# Substitutions in a nanobody against phosphoribosylanthranilate isomerase

The target is N-(5'-phosphoribosyl)anthranilate isomerase from the Terrabacteria group.

Target sequence: MTRIKICGVMSASAAAVAAAAGADAIGLVFASSRRQVTVDQARQIIAELPPFITKVGVFVDDDPARVRDIAAAVPLDMIQLHGSESPGYCAALALPALKAIRMRDGRSAAAMDGYRVAGFLLDSFEPDLAGGTGKPFNWELAAGLRAPAPLILAGGLTPENVQRALEIVRPYGVDVSSGVETDGRKDPGKIREFVARVRGWNGTR

Starting nanobody, numbered sequentially along the chain: QLQLVESGGGLVQAGGSMRLSCAASRNIDMDVMGWHRQAPGKQRELVAKIWDDGTGYADSVKGRFTISRDNTKNTVYLQMNSLKVEDTAVYYCAAEIPSFDVTYWGQGTQVTVSS

All structures and binding effects here are computed predictions, not measurements.

## p.Thr55Asn

Binder Thr55, in CDR2, only grazes target Leu129. The prediction flags p.Thr55Asn as possibly neutral for affinity. Asn55 makes no lasting target contact, which suggests that the threonine contributes little. The starting design remains the running best.

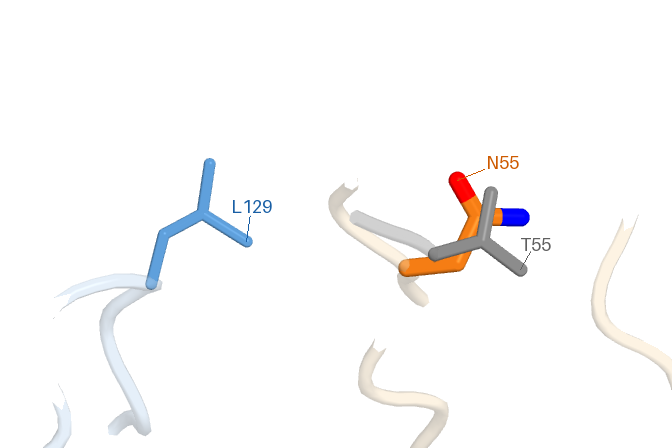
p.Thr55Asn beside target Leu129, with the old side chain gray, the new one orange and the target blue. The close-ups each come from a single predicted structure, whose polar contacts are dashed; the text counts only contacts that most of the models share.

## p.Val32Pro/p.Trp51Phe

Binder Val32 (CDR1) rests on target Pro127, while binder Trp51 (CDR2) covers target Arg102, Pro127 and Leu129. The p.Val32Pro/p.Trp51Phe mutant is predicted to bind more weakly than the running best and is dropped. No reliable bound arrangement emerges. Proline may distort the backbone, or the smaller ring may cover too little surface.

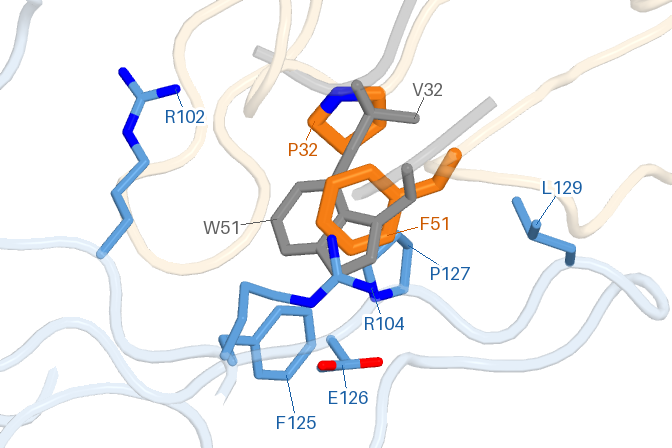
p.Val32Pro/p.Trp51Phe near target Arg102, Pro127 and Leu129.

## p.Asp29Tyr

In CDR1, binder Asp29 makes a backbone hydrogen bond with target Arg104. According to the prediction, p.Asp29Tyr makes the binder no better or worse at holding the target, so Asp29 stays. Tyr29 lies against Arg104, and binder Asp53 gains a salt bridge to target Arg107, while some CDR3 packing on target His82 and Val60 disappears. These changes may cancel.

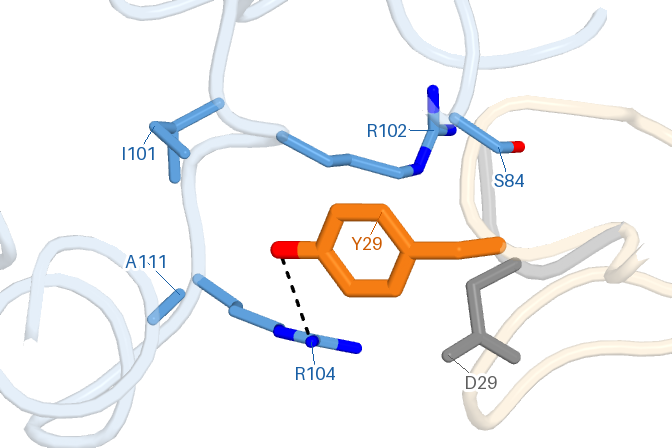
p.Asp29Tyr near target Ser84, Arg102 and Arg104.

## p.Asn27Leu/p.Ile97Glu

Binder Asn27 (CDR1) meets target Ser84 through packing and a backbone hydrogen bond, and binder Ile97 (CDR3) sits against target Val60 and His82. Swap in p.Asn27Leu/p.Ile97Glu and predicted binding ends up weaker, so neither is kept. The mutant cannot be placed with confidence. Burying a carboxylate beside Val60 is a plausible cost, although Leu27 may share the blame.

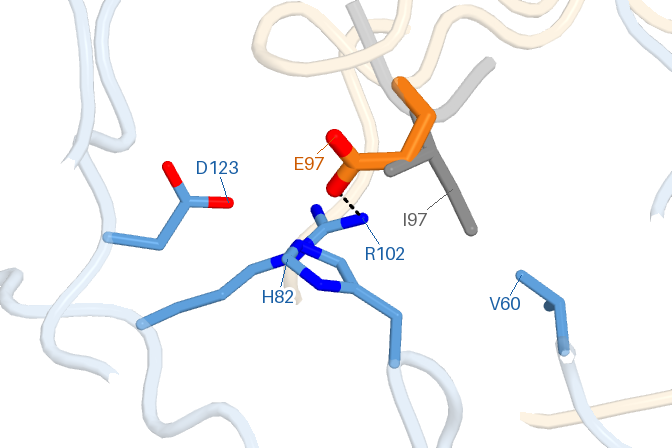
p.Ile97Glu near target Val60 and His82.

## p.Met30Glu/p.Thr103His

Binder Met30 (CDR1) nestles among target Gly83, Ala100, Ile101 and Arg102, whereas binder Thr103 (CDR3) merely brushes target Ser32. The prediction flags p.Met30Glu/p.Thr103His for a possible loss of affinity, and the pair is set aside. No dependable complex results. Putting a charge into methionine's largely nonpolar niche seems the likelier cause, but neither substitution is tested alone.

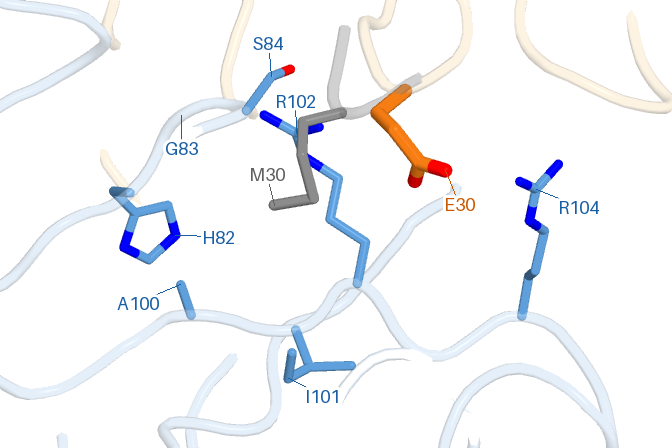
p.Met30Glu among target Gly83, Ala100, Ile101 and Arg102.

## p.Asp101Tyr

Binder Asp101, in CDR3, lies against target Arg34 and forms a salt bridge with it. The p.Asp101Tyr mutant is computed to be a weaker binder than the running best and is discarded. Its position on the target is uncertain, but a neutral tyrosine cannot preserve the ion pair, which probably matters.

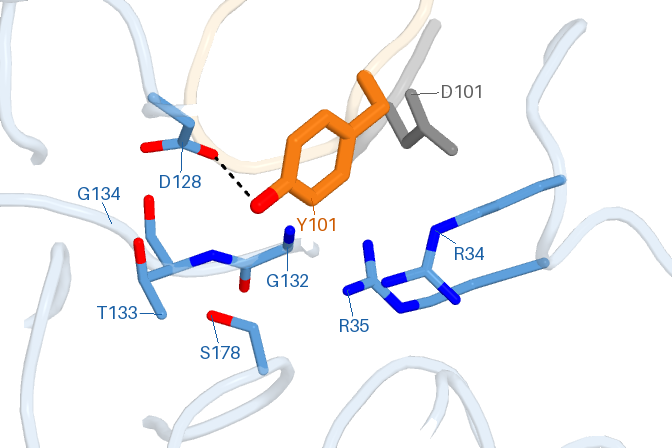
p.Asp101Tyr near target Arg34 and Arg35.

## p.Asn27Arg

Binder Asn27, the CDR1 partner of target Ser84, now changes alone. According to the prediction, p.Asn27Arg leaves the hold on the target about the same, and the running best stands. Arg27 loses the packing but keeps the backbone hydrogen bond to Ser84, an interaction that apparently depends little on the side chain.

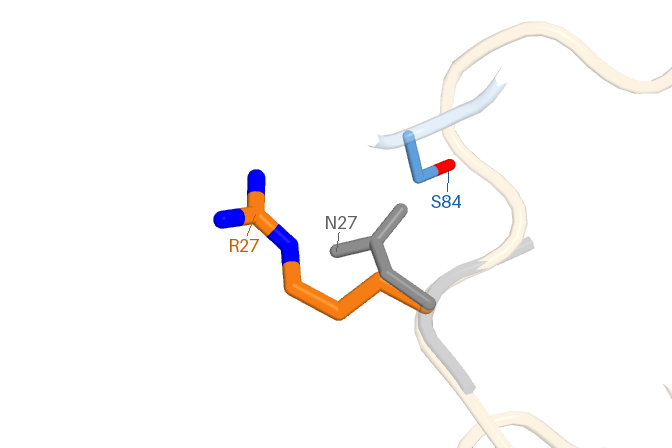
p.Asn27Arg beside target Ser84.

## p.Arg26Lys/p.Ile97Leu

Binder Arg26 (CDR1) packs and forms a salt bridge with target Asp61, and hydrogen-bonds to target Ser84. Binder Ile97 touches target Val60 and His82. Swap in p.Arg26Lys/p.Ile97Leu and the nanobody ends up a weaker predicted binder, so both original residues stay. There is no trustworthy model of the new contacts. Because charge and hydrophobicity are conserved, exact shape or reach probably matters at one or both positions.

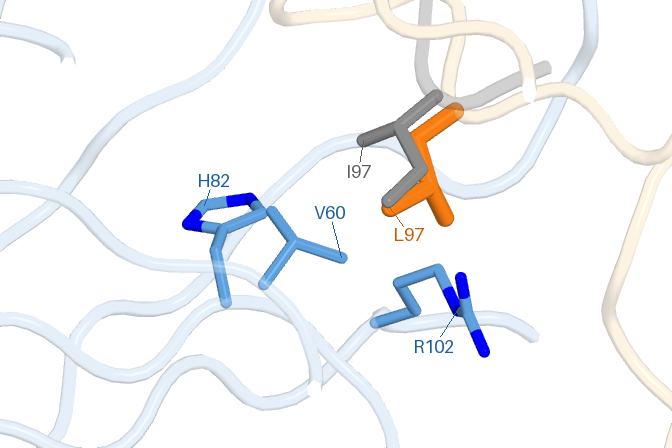
p.Ile97Leu near target Val60, His82 and Arg102.

## p.Gly54Arg

Binder Gly54, in CDR2, has no persistent contact with the target. The prediction flags p.Gly54Arg for a possible gain in affinity, and this mutant becomes the running best. Arg54 forms a salt bridge with target Glu126. The long, positive side chain likely helps by reaching an acidic loop residue that glycine leaves unused.

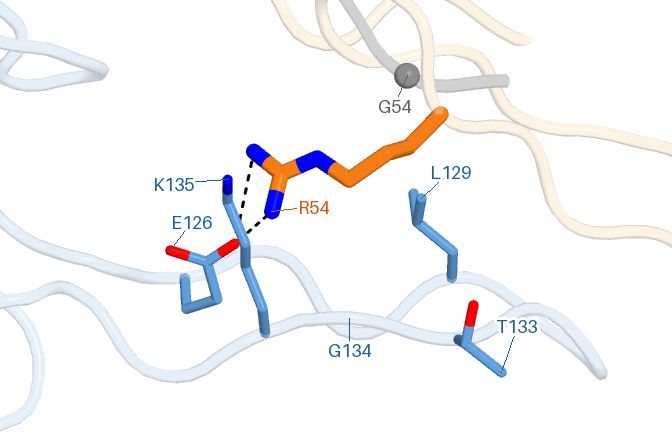
p.Gly54Arg near target Glu126, Leu129 and Lys135.

## p.Arg54Tyr/p.Ser99Tyr

Binder Arg54 pairs with target Glu126, while binder Ser99 (CDR3) hydrogen-bonds to target Asp123 and touches target Phe125. The p.Arg54Tyr/p.Ser99Tyr mutant is about level with the running best in predicted binding and is not adopted. Tyr54 leans on target Gly134 and Lys135. Tyr99 fits against target Cys7, His82 and Asp175, with hydrogen bonds to target Gln80 and Asp175. These contacts may only repay the lost salt bridge and the packing that binder Ile97 and Phe100 give up.

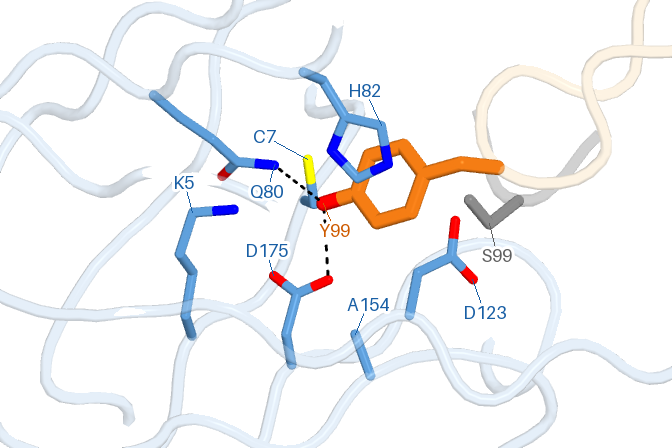
p.Ser99Tyr among target Cys7, Gln80, His82, Asp123 and Asp175.

## p.Asp31Phe/p.Gly56Phe

Binder Asp31 (CDR1) has no stable target partner, and binder Gly56 (CDR2) scarcely reaches target Leu129 and Ala130. According to the prediction, p.Asp31Phe/p.Gly56Phe makes the binder better at holding the target, and both join Arg54 in the running best.

Phe31 settles on target Val60, and Phe56 covers Leu129 and Ala130. Among other shifts, binder Asp52 gains a salt bridge to target Arg102, while binder Arg26 loses its bridge to target Asp61. Each ring plausibly buries exposed nonpolar surface, though their contributions cannot be separated.

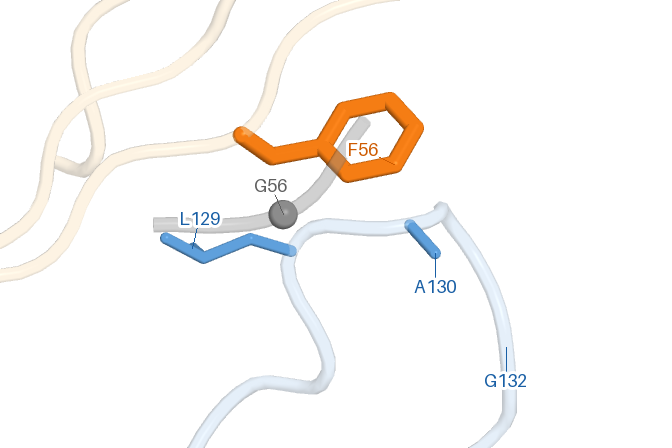
p.Gly56Phe beside target Leu129 and Ala130.

## p.Asp29Glu/p.Phe31Val

Binder Asp29 now forms salt bridges with target Arg102 and Arg104 and a backbone hydrogen bond to Arg102, while binder Phe31 covers target Val60. Swap in p.Asp29Glu/p.Phe31Val and predicted binding ends up far weaker, so the pair is rejected.

Glu29 only skims the arginines, Val31 finds no steady contact, and binder Met30 loses its packing on target Ala100. Valine is probably too short, and glutamate may misplace the charge. Tyrosine is tolerated at position 29 in the starting design, where Asp29 lacks these bridges, so that result does not settle which substitution costs more.

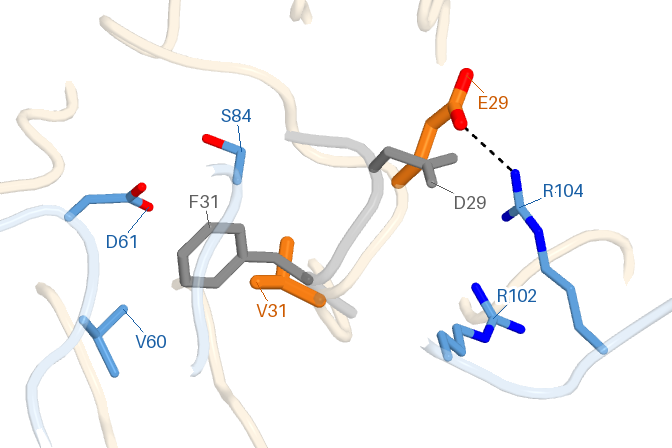
p.Asp29Glu/p.Phe31Val near target Val60, Arg102 and Arg104.

## p.Phe100Leu

Binder Phe100, in CDR3, contacts target Cys7 and His82, with backbone hydrogen bonds to target Ser33 and Arg35. The prediction flags p.Phe100Leu for a possible gain in affinity, and it enters the running best. Leu100 keeps the hydrogen bonds and fits against target Val58 and His82. Binder Pro98 gains contact with target Pro127, although binder Asp101 loses a salt bridge to target Arg35. The smaller, branched side chain may let the loop seat more comfortably.

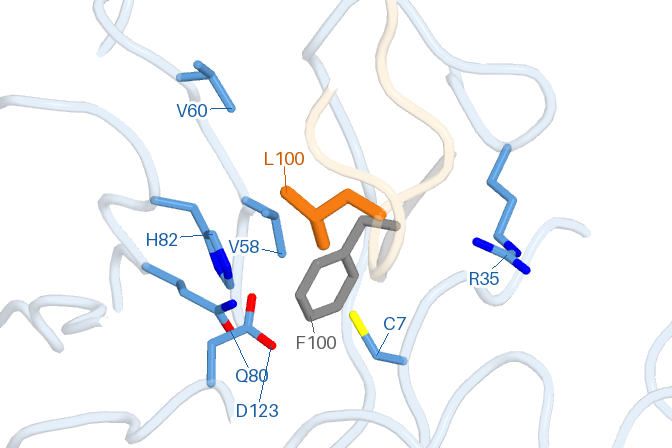
p.Phe100Leu among target Cys7, Arg35, Val58 and His82.

## p.Tyr104Leu

Binder Tyr104, at the end of CDR3, rests on target Ser32 and Val60. The p.Tyr104Leu mutant is expected to bind much like the running best, which keeps its tyrosine. Leu104 hardly reaches Val60, so the ring's packing appears dispensable.

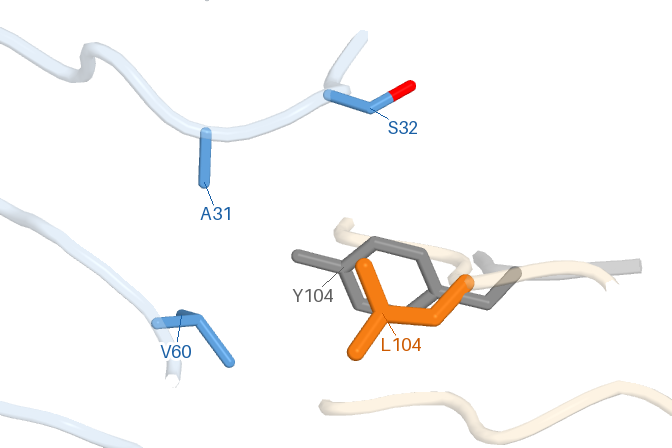
p.Tyr104Leu near target Ala31, Ser32 and Val60.

## p.Asp101Trp

Binder Asp101 still packs and pairs with target Arg34, and now has a backbone hydrogen bond to target Ser33. According to the prediction, p.Asp101Trp makes the binder worse at holding the target, so aspartate stays. Trp101 keeps that hydrogen bond and spreads over target Arg34, Arg35 and Gly184. However, the salt bridge disappears, as does the backbone bond between binder Leu100 and Arg35. As with tyrosine here, aromatic bulk seems a poor exchange for negative charge.

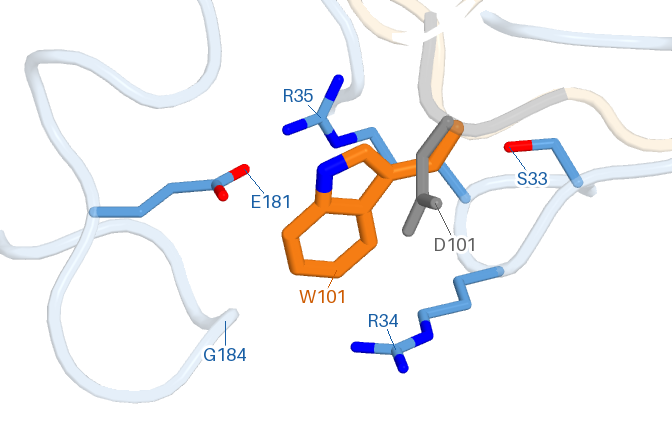
p.Asp101Trp near target Ser33, Arg34, Arg35 and Gly184.

## p.Phe56Tyr

Binder Phe56 lies across target Leu129 and Ala130. Swap in p.Phe56Tyr and predicted binding ends up about equal to that of the running best, so Phe56 is retained. Tyr56 covers the same residues, suggesting that the ring supplies the contact and the hydroxyl adds little.

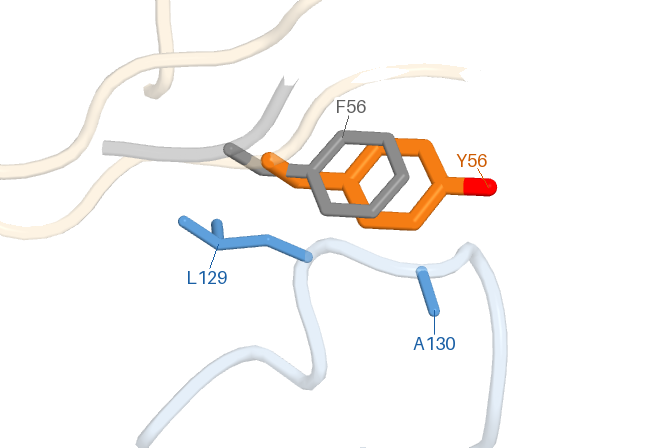
p.Phe56Tyr beside target Leu129 and Ala130.

## The final design and the target's preferences

The best design overall carries p.Asp31Phe/p.Gly54Arg/p.Gly56Phe/p.Phe100Leu. It is predicted to bind far better than the starting nanobody, with moderate confidence in the modelled interface.

Final sequence: QLQLVESGGGLVQAGGSMRLSCAASRNIDMFVMGWHRQAPGKQRELVAKIWDDRTFYADSVKGRFTISRDNTKNTVYLQMNSLKVEDTAVYYCAAEIPSLDVTYWGQGTQVTVSS

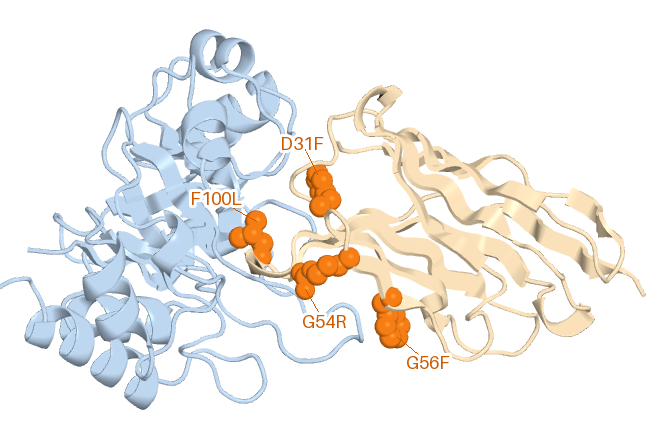
The final complex, with the target pale blue, the binder pale orange and side chains that differ from the start as orange spheres.

The predictions favor nonpolar side chains sized to their sites. Aromatic rings at binder positions 31 and 56, introduced together, suit target Val60 and the Leu129–Ala130 loop, while leucine is preferred to phenylalanine at position 100, against target Val58 and His82. Binder Met30, Val32, Trp51 and Ile97 supply further packing and, like Arg26, look worth preserving, although that evidence comes from paired substitutions.

They also favor complementary charges: binder Asp101 against target Arg34, binder Arg54 against target Glu126, and binder Asp29 and Asp52 against target Arg102 and Arg104. Binder positions 27, 55 and 104 appear more forgiving. The predictions argue against aromatics at position 101 and, less directly, against acids at positions 30 and 97 or a short side chain at 31. Even conservative substitutions deserve caution where a residue already fits the target closely.